Biochemist: The target is competence protein ComK from Bacillaceae: MRSRYTITKQLMSMTGYFDRYGKMCTLVTETRKTFMVDQSPLEILDESIRCIGYDLKGAMITSKRLLGNVHHCPVLVNPIHRIVLFPTKSALHEECTWFNPVHIKRTISLNNQTTITFSNGQTITIPAKLSSFNCKIKRAEHLEEMTRDSIFFIINGHDHRMKKRKKKGNHLP

The starting minibinder is: DLENLSREDLKDLILFYADQILSFQFGDEDDDDDDDEEDEAINKILNMMDKILDNMSKDELMEMAEILEKMMKMLAKQ

Here is the predicted structure of the unmutated complex.
Amino acid sequence: MRSRYTITKQLMSMTGYFDRYGKMCTLVTETRKTFMVDQSPLEILDESIRCIGYDLKGAMITSKRLLGNVHHCPVLVNPIHRIVLFPTKSALHEECTWFNPVHIKRTISLNNQTTITFSNGQTITIPAKLSSFNCKIKRAEHLEEMTRDSIFFIINGHDHRMKKRKKKGNHLP
Amino acid sequence: DLENLSREDLKDLILFYADQILSFQFGDEDDDDDDDEEDEAINKILNMMDKILDNMSKDELMEMAEILEKMMKMLAKQ
């Protein structure tokens, strides 16, 4: 079990599970490997987002600002590598799964559940309606598209970074 | 931390937390749906909260954000 994880382009999904002590851990599925992390999905998100100079709170704010009051908002994790993740349910639930839409090759309905085929051929089945899951994919793709314009991101990111990251006093980079 | 957020940023953060908490308490346990009706109910509650938050001071918004953060941490533990 890894103690920490930073989200990469290879991440296809990550799922929260409680260990025997009631601590939420994460099963990470990348294109070539699967492993457990001794962090919750929200802790992995926050640490990964902090590595690029902002934080999960900032990402949550951005999602609500751009998408409005929609249920199960996706989160922009990395604007440089264009990594957006969306959850299947509240992150407070065990088995909440965060997906990277770029790795979703196919979705089908099976027994009133959704079966997802990833880019590497692996599958996962979740207890969600196909139409609801596909709507979440579209919202995540929309968030990525809205933040794709480098001028839009530079303007908003510049203002946000200048106000948030006076971490070295008045020594600006 | 919260002191550095604008009033509008605090509102957006509160609404994100509220979505997580409401979904945990009422929405996701029965992830059967009629998804459209359940999503619509949660969205209506979030829209009502948005209007209420418009009438709150920054100090009140910071207090609410702290309360919701504590609730998130409490509910995340089993």

Structural biologist: Every structure and effect on binding here comes from computation rather than experiment.

Biochemist: The binder's Asp39 rests against the target's His71. What does the swap D39Y do?

Structural biologist: Predicted binding is essentially unchanged, so the starting design remains the incumbent, the best so far. Tyrosine also lies against His71, apparently adding little.

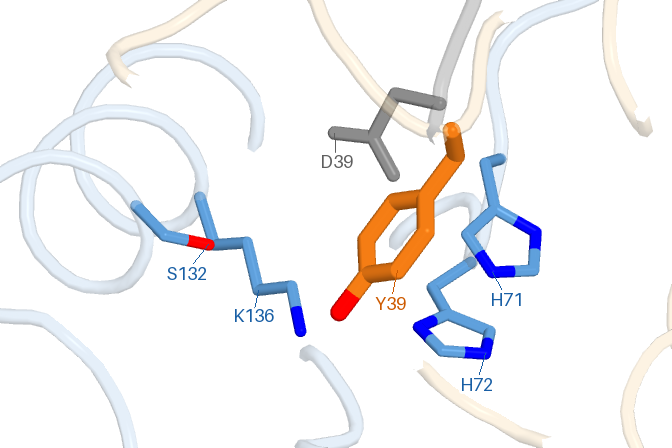
D39Y near ComK's His71 and His72, with the old side chain gray, the new one orange and target residues blue. These views use one predicted model apiece and draw its polar contacts as dashes; the text follows the consensus of the predictions, so the two can differ.

Biochemist: What about D9L, D12S and F16L? Both aspartates touch ComK's Ile61 and form salt bridges with its Arg65. Asp12 also meets its Lys64, and Phe16 its Met60, Lys64, Cys73 and Val75.

Structural biologist: The variant ranks far worse and cannot be placed reliably. Removing both charges while shrinking a hydrophobic contact may undermine the binder's first helix as an anchor.

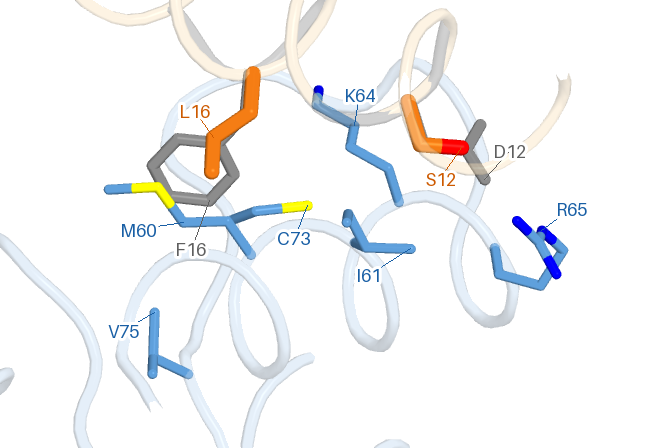
F16L and D12S, laid onto the incumbent's pose, near ComK's Met60, Lys64 and Arg65.

Biochemist: And D34T, where a loop aspartate grazes the target's Lys129?

Structural biologist: The predicted effect is neutral. Threonine finds no lasting partner, and the glancing contact seems to matter little.

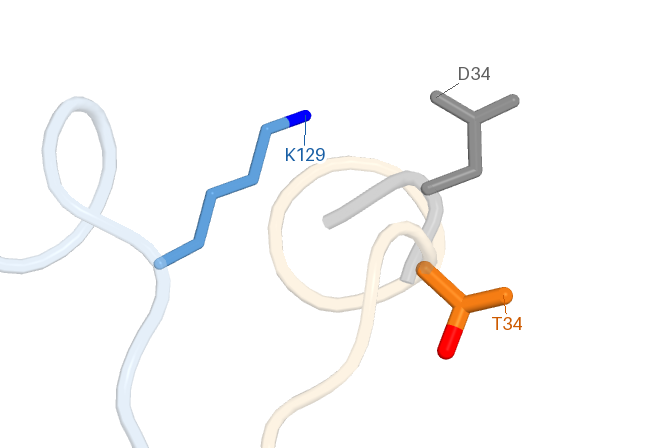
D34T beside ComK's Lys129.

Biochemist: Take D9Y, F24M and L46H. Asp9 meets ComK's Ile61 and Arg65, Phe24 its Leu92 and His93, and Leu46 its Asn69.

Structural biologist: Predicted binding is much weaker, with no trustworthy arrangement of the complex. Losing a salt bridge and an aromatic contact could explain it, but no single swap can be blamed.

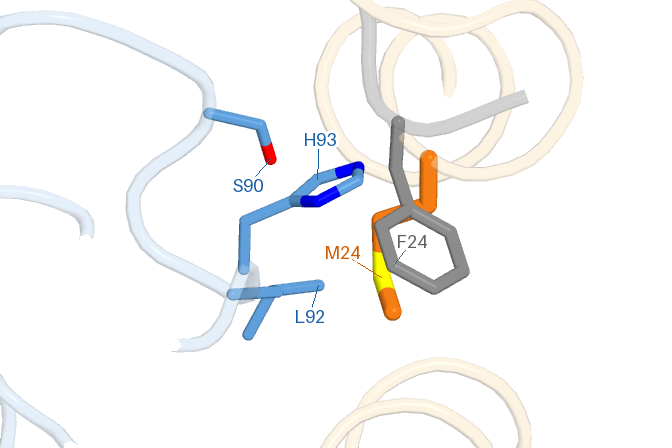
F24M near ComK's Ser90, Leu92 and His93.

Biochemist: How about S23Q, F24S and Q78I? Ser23 hydrogen-bonds to the target's His71, Phe24 covers its Leu92 and His93, and Gln78 touches its Phe18.

Structural biologist: They are expected to hurt badly, and the binder's placement becomes uncertain. Serine may be too small and polar to replace the ring, though the other swaps could contribute.

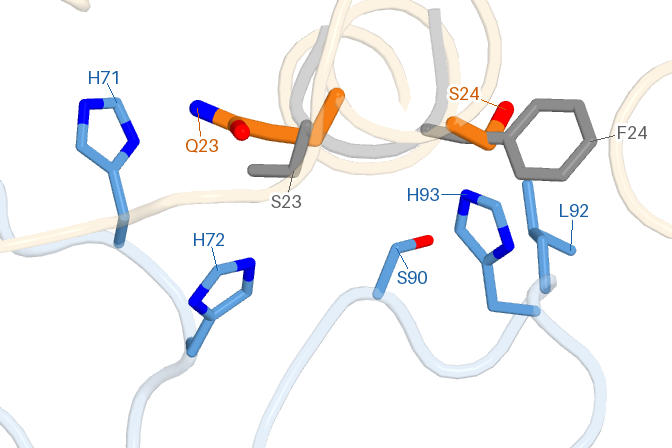
S23Q and F24S near ComK's His71, Leu92 and His93.

Biochemist: What of S23D, D31P and M72F? Ser23 bonds to ComK's His71, Asp31 skims its Pro127 and Ala128, and Met72 meets its Leu92.

Structural biologist: This variant ranks worse. Asp23 hydrogen-bonds to the target's His71, His72 and Ser90 backbone, Phe72 keeps Leu92, and Pro31 has no steady partner. Some packing against ComK's Lys64, Ser132 and Phe18 disappears elsewhere, perhaps outweighing the new bonds.

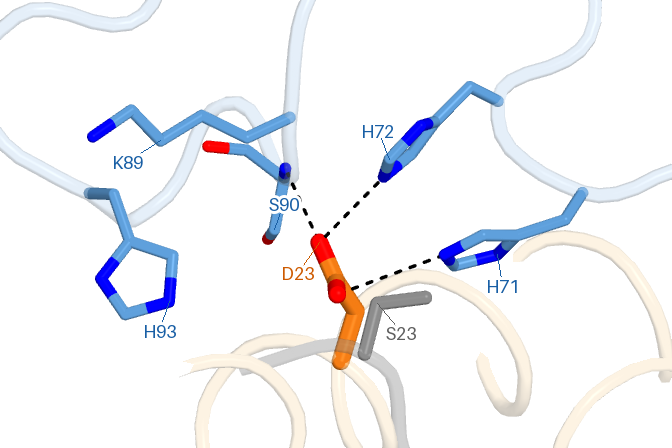
S23D near ComK's His71, His72 and Ser90.

Biochemist: Asp35, in the binder's second helix, hydrogen-bonds to the target's Ser132. What happens with D35H?

Structural biologist: It ranks about level. Histidine leans on ComK's Lys129 instead, plausibly an even trade.

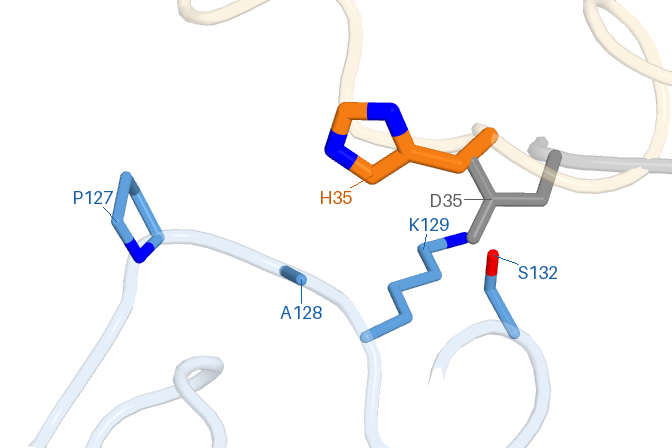
D35H near ComK's Lys129 and Ser132.

Biochemist: Consider L13V, Y17R and S23T, all in the first helix. Leu13 sits against ComK's Lys57, Met60 and Ile61, Tyr17 touches its Met60, and Ser23 bonds to its His71.

Structural biologist: The predicted effect is strongly negative, and no convincing binding geometry emerges. Valine shortens a hydrophobic contact, and arginine brings charge beside the nonpolar Met60. Valine and threonine also branch close to the backbone, which suits helices poorly. Any of these could contribute.

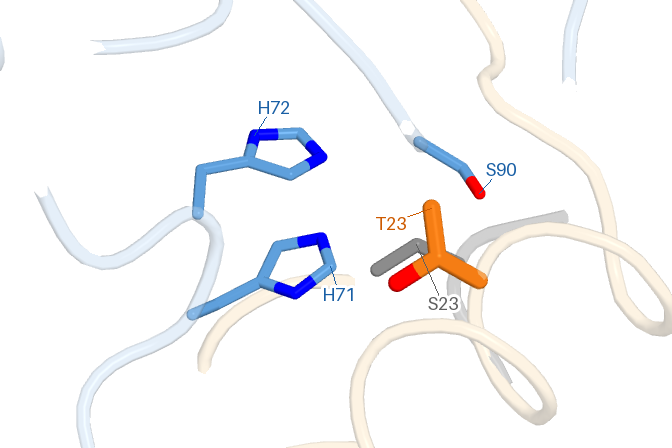
S23T near ComK's His71, His72 and Ser90.

Biochemist: And D9S alone, replacing the aspartate against ComK's Ile61 and Arg65?

Structural biologist: Predicted binding holds steady. Serine still touches Ile61 and hydrogen-bonds to Arg65, so a neutral polar group seems able to replace this salt bridge.

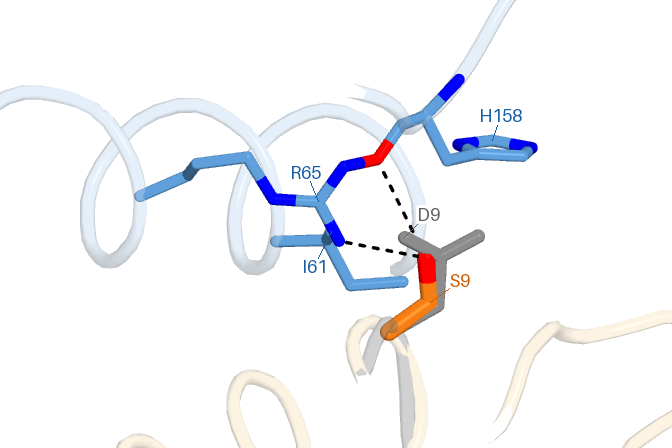
D9S near ComK's Ile61 and Arg65.

Biochemist: One helical turn along, the binder's Asp12 lies against the target's Ile61, Lys64 and Arg65, forming a salt bridge with the last. What does D12Y do?

Structural biologist: Predicted binding is stronger, and this variant becomes the incumbent. Tyrosine gives up the salt bridge but touches all three residues. Its broad ring probably covers the isoleucine and the hydrocarbon stems of lysine and arginine better than a short aspartate can.

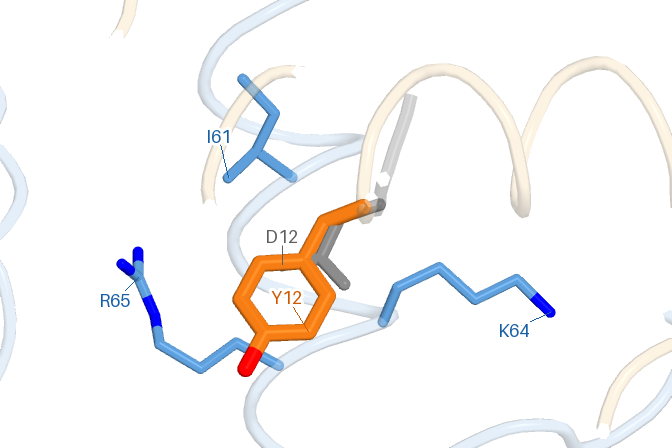
D12Y near ComK's Ile61, Lys64 and Arg65.

Biochemist: With Tyr12 carried forward, what about D28E, D39A and N43Q? Asp28 touches ComK's Lys89 and His93, Asp39 now hydrogen-bonds to its His71, and Asn43 bonds to that histidine's backbone.

Structural biologist: Together they are expected neither to help nor to hurt. Glu28 only brushes His93, and Ala39 hardly reaches His71, while Gln43 bonds to the target's backbone at both Asn69 and His71. Elsewhere, the binder's Leu15 moves from ComK's Lys64 to Asn69, Asp19 loses a salbridge to Lys64, and Ser23 loses its bond to His71. The gains may offset the losses.

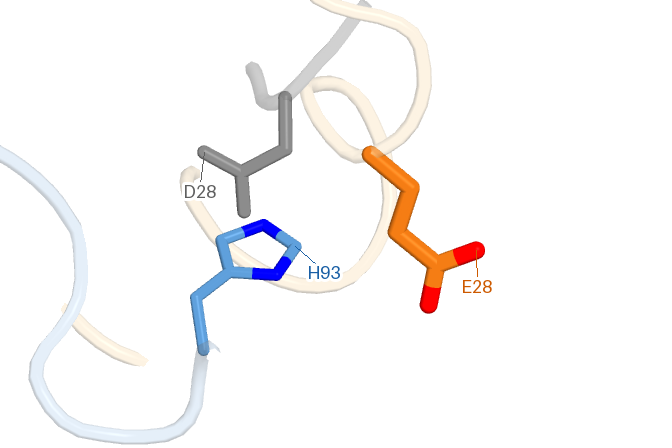
D28E beside ComK's His93, with the incumbent laid onto the variant's pose.

Biochemist: The binder's Gln20, in the first helix, makes backbone-mediated hydrogen bonds with the target's Ser90 and Ala91. How does Q20R fare?

Structural biologist: It ranks far worse. Arginine keeps the Ser90 bond and presses against ComK's Leu42, Ala91 and Leu92, but the bond to Ala91 is gone. A long, charged side chain is probably costly among those nonpolar neighbours.

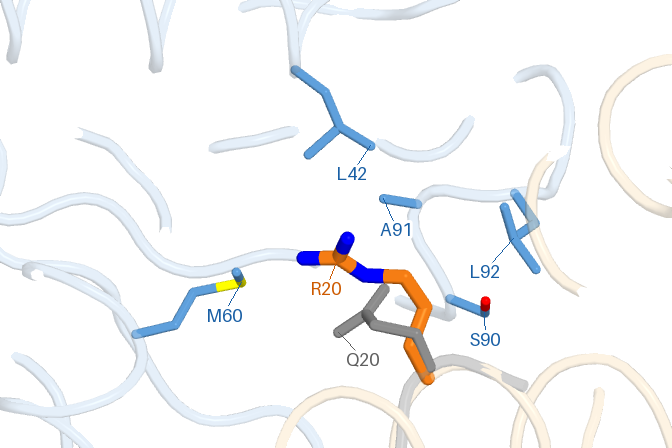
Q20R near ComK's Leu42, Ala91 and Leu92.

Biochemist: And Q20N, at that same glutamine?

Structural biologist: There is no appreciable predicted effect. Asparagine preserves both bonds, although the binder's Leu46 and Asp50 let go of the target's Asn69. The comparison with arginine suggests that this site suits a neutral amide of either length.

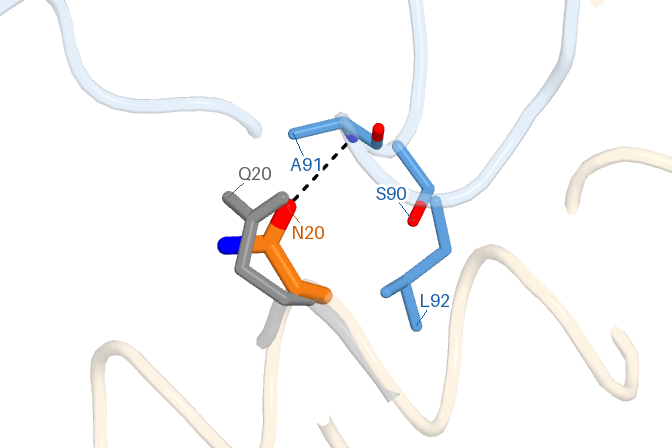
Q20N near ComK's Ser90, Ala91 and Leu92.

Biochemist: What happens with L5Y, L15N and F16W? Leu5, in the opening loop, touches ComK's Ile61, Leu15 its Lys64, and Phe16 its Met60, Lys64, Cys73 and Val75.

Structural biologist: The predicted effect is positive, so all three join Tyr12 in the incumbent. Tyr5 stays on Ile61, while Asn15 hydrogen-bonds to Lys64 and touches the target's Asn69. Trp16 keeps Met60 and Lys64, exchanging Cys73 and Val75 for ComK's Leu56.

Elsewhere, the binder's Asp36 gains a salt bridge to the target's Lys129, Asp19 loses its own to Lys64, and Leu13 and Tyr17 leave Met60. The larger ring may take over the covering of that methionine, and the new polar contacts may help, but the credit cannot be divided among the swaps.

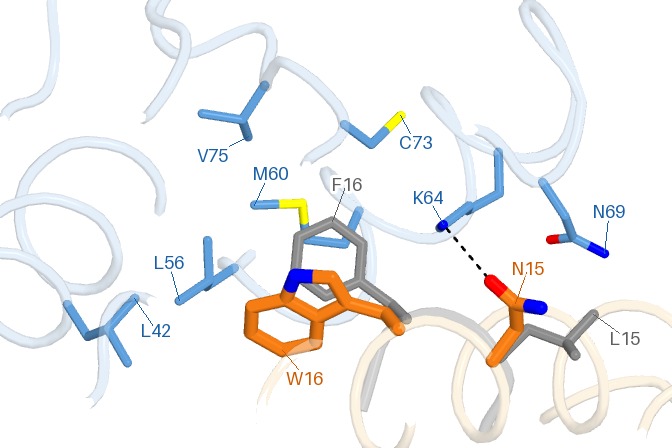
F16W and L15N near ComK's Leu56, Met60, Lys64 and Asn69.

Biochemist: In this incumbent, Asp35 only skims the target's Ala128 and Lys129. What does D35E do?

Structural biologist: The ranking hardly moves. Glutamate brushes the same pair and ComK's Ser132, so the extra length apparently secures nothing firm.

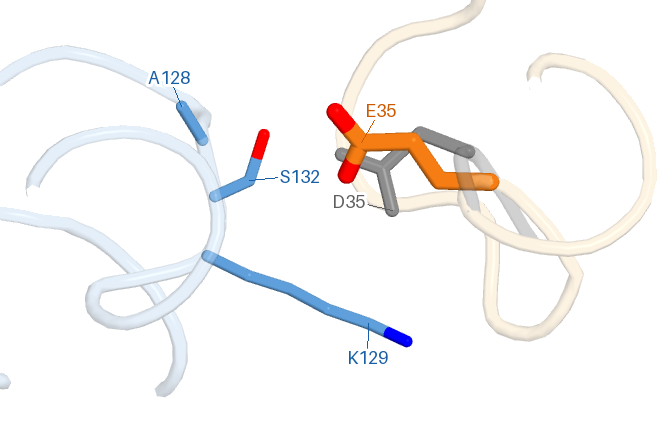
D35E near ComK's Ala128, Lys129 and Ser132.

Biochemist: How about Q20N with F24Y and M72F? Gln20 bonds to ComK's Ser90 and Ala91, Phe24 covers its Leu92 and His93, and Met72, in the binder's third helix, grazes ComK's Leu42 and Leu92.

Structural biologist: Predicted binding stays about the same. Asn20 and Tyr24 retain the old contacts, as conservative swaps often do. Phe72 settles more fully against both leucines, and the contacts do not explain why that brings no gain.

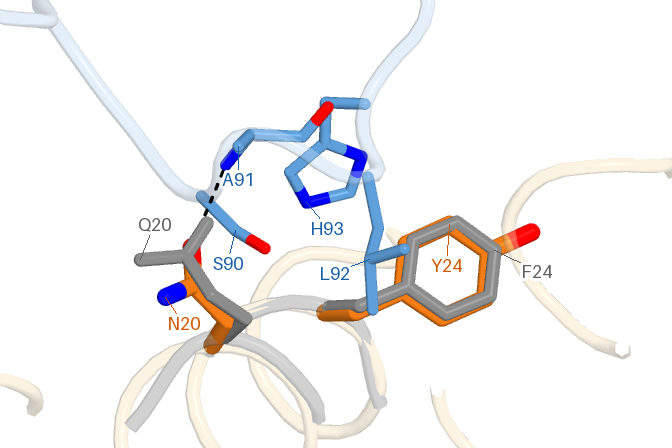
Q20N and F24Y near ComK's Ser90, Ala91, Leu92 and His93.

Biochemist: Take Y5F, L13E and E29P. Tyr5 touches the target's Ile61, Leu13 its Lys57 and Ile61, and the loop residue Glu29 just reaches its His93.

Structural biologist: That combination is expected to hurt. Phe5 and Glu13 each touch Lys57 and Ile61, and Glu13 adds a salt bridge to Lys57. Pro29 has no lasting partner, and the bridge from the binder's Asp36 to ComK's Lys129 disappears. That loss, or placing a charge against Ile61, may outweigh the new pairing.

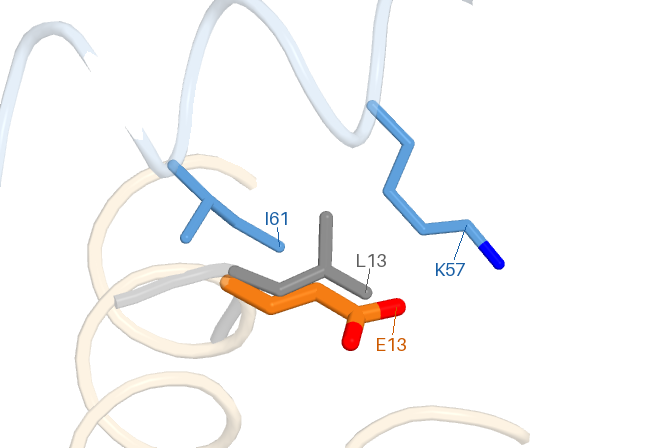
L13E near ComK's Lys57 and Ile61.

Biochemist: And F24Y by itself, at the ring covering ComK's Leu92 and His93?

Structural biologist: It ranks alongside the incumbent, which stays in place. Tyr24 keeps both contacts and adds a backbone hydrogen bond with His93, while the binder's Asp34 gains a salt bridge to the target's Lys129. These polar additions may do little more than replace interactions with water.

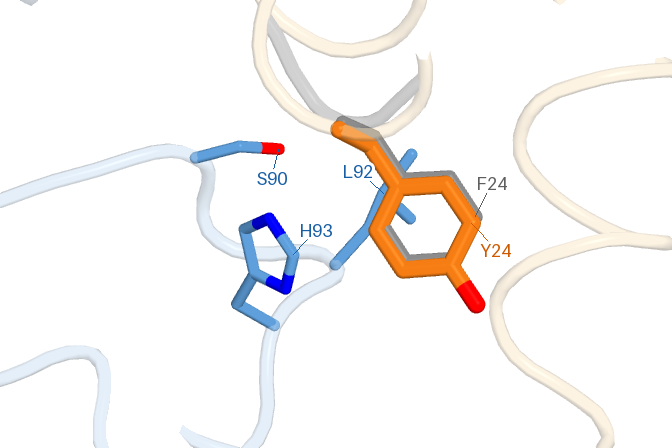
F24Y near ComK's Ser90, Leu92 and His93.

Biochemist: Which design comes out best overall?

Structural biologist: The one carrying L5Y, D12Y, L15N and F16W, which ranks far better than the start and has a confidently predicted interface: DLENYSREDLKYLINWYADQILSFQFGDEDDDDDDDEEDEAINKILNMMDKILDNMSKDELMEMAEILEKMMKMLAKQ

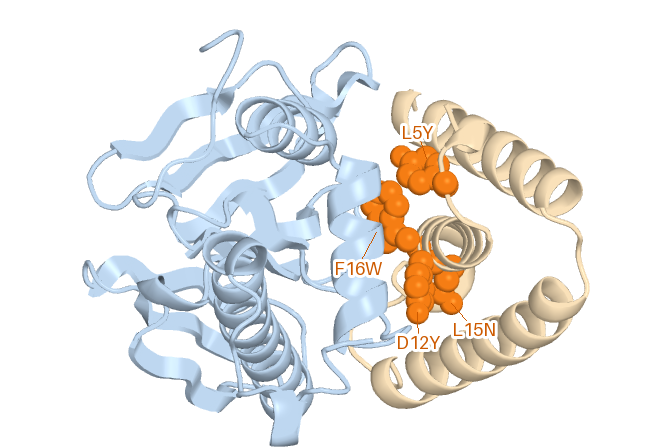
The whole final complex, with ComK pale blue, the binder pale orange and the side chains changed by L5Y, D12Y, L15N and F16W as orange spheres.

Biochemist: So what does this target want from a binder?

Structural biologist: The predictions favor a first helix that lays large, mostly nonpolar side chains along ComK's helix from Leu56 to Arg65. On the binder, that means tyrosine at 12, the only swap that helps in isolation, leucine at 13 and tryptophan at 16. Tyr5 and a hydrogen-bonding Asn15 flank them, and position 9 accepts aspartate or serine.

Further along, they favor a neutral amide at binder position 20 for the target's Ser90 and Ala91, and phenylalanine or tyrosine at 24 over its Leu92 and His93. The binder's Asp19 and Ser23 supply small polar groups for ComK's His71 and His72, while binder positions 34, 35 and 39 tolerate the swaps tried.

The clearest thing the predictions disfavor is arginine at 20. Variants that shrink or charge position 13, remove the ring at 16 or 24, or replace Ser23 also rank worse, although those warnings all come from combined swaps.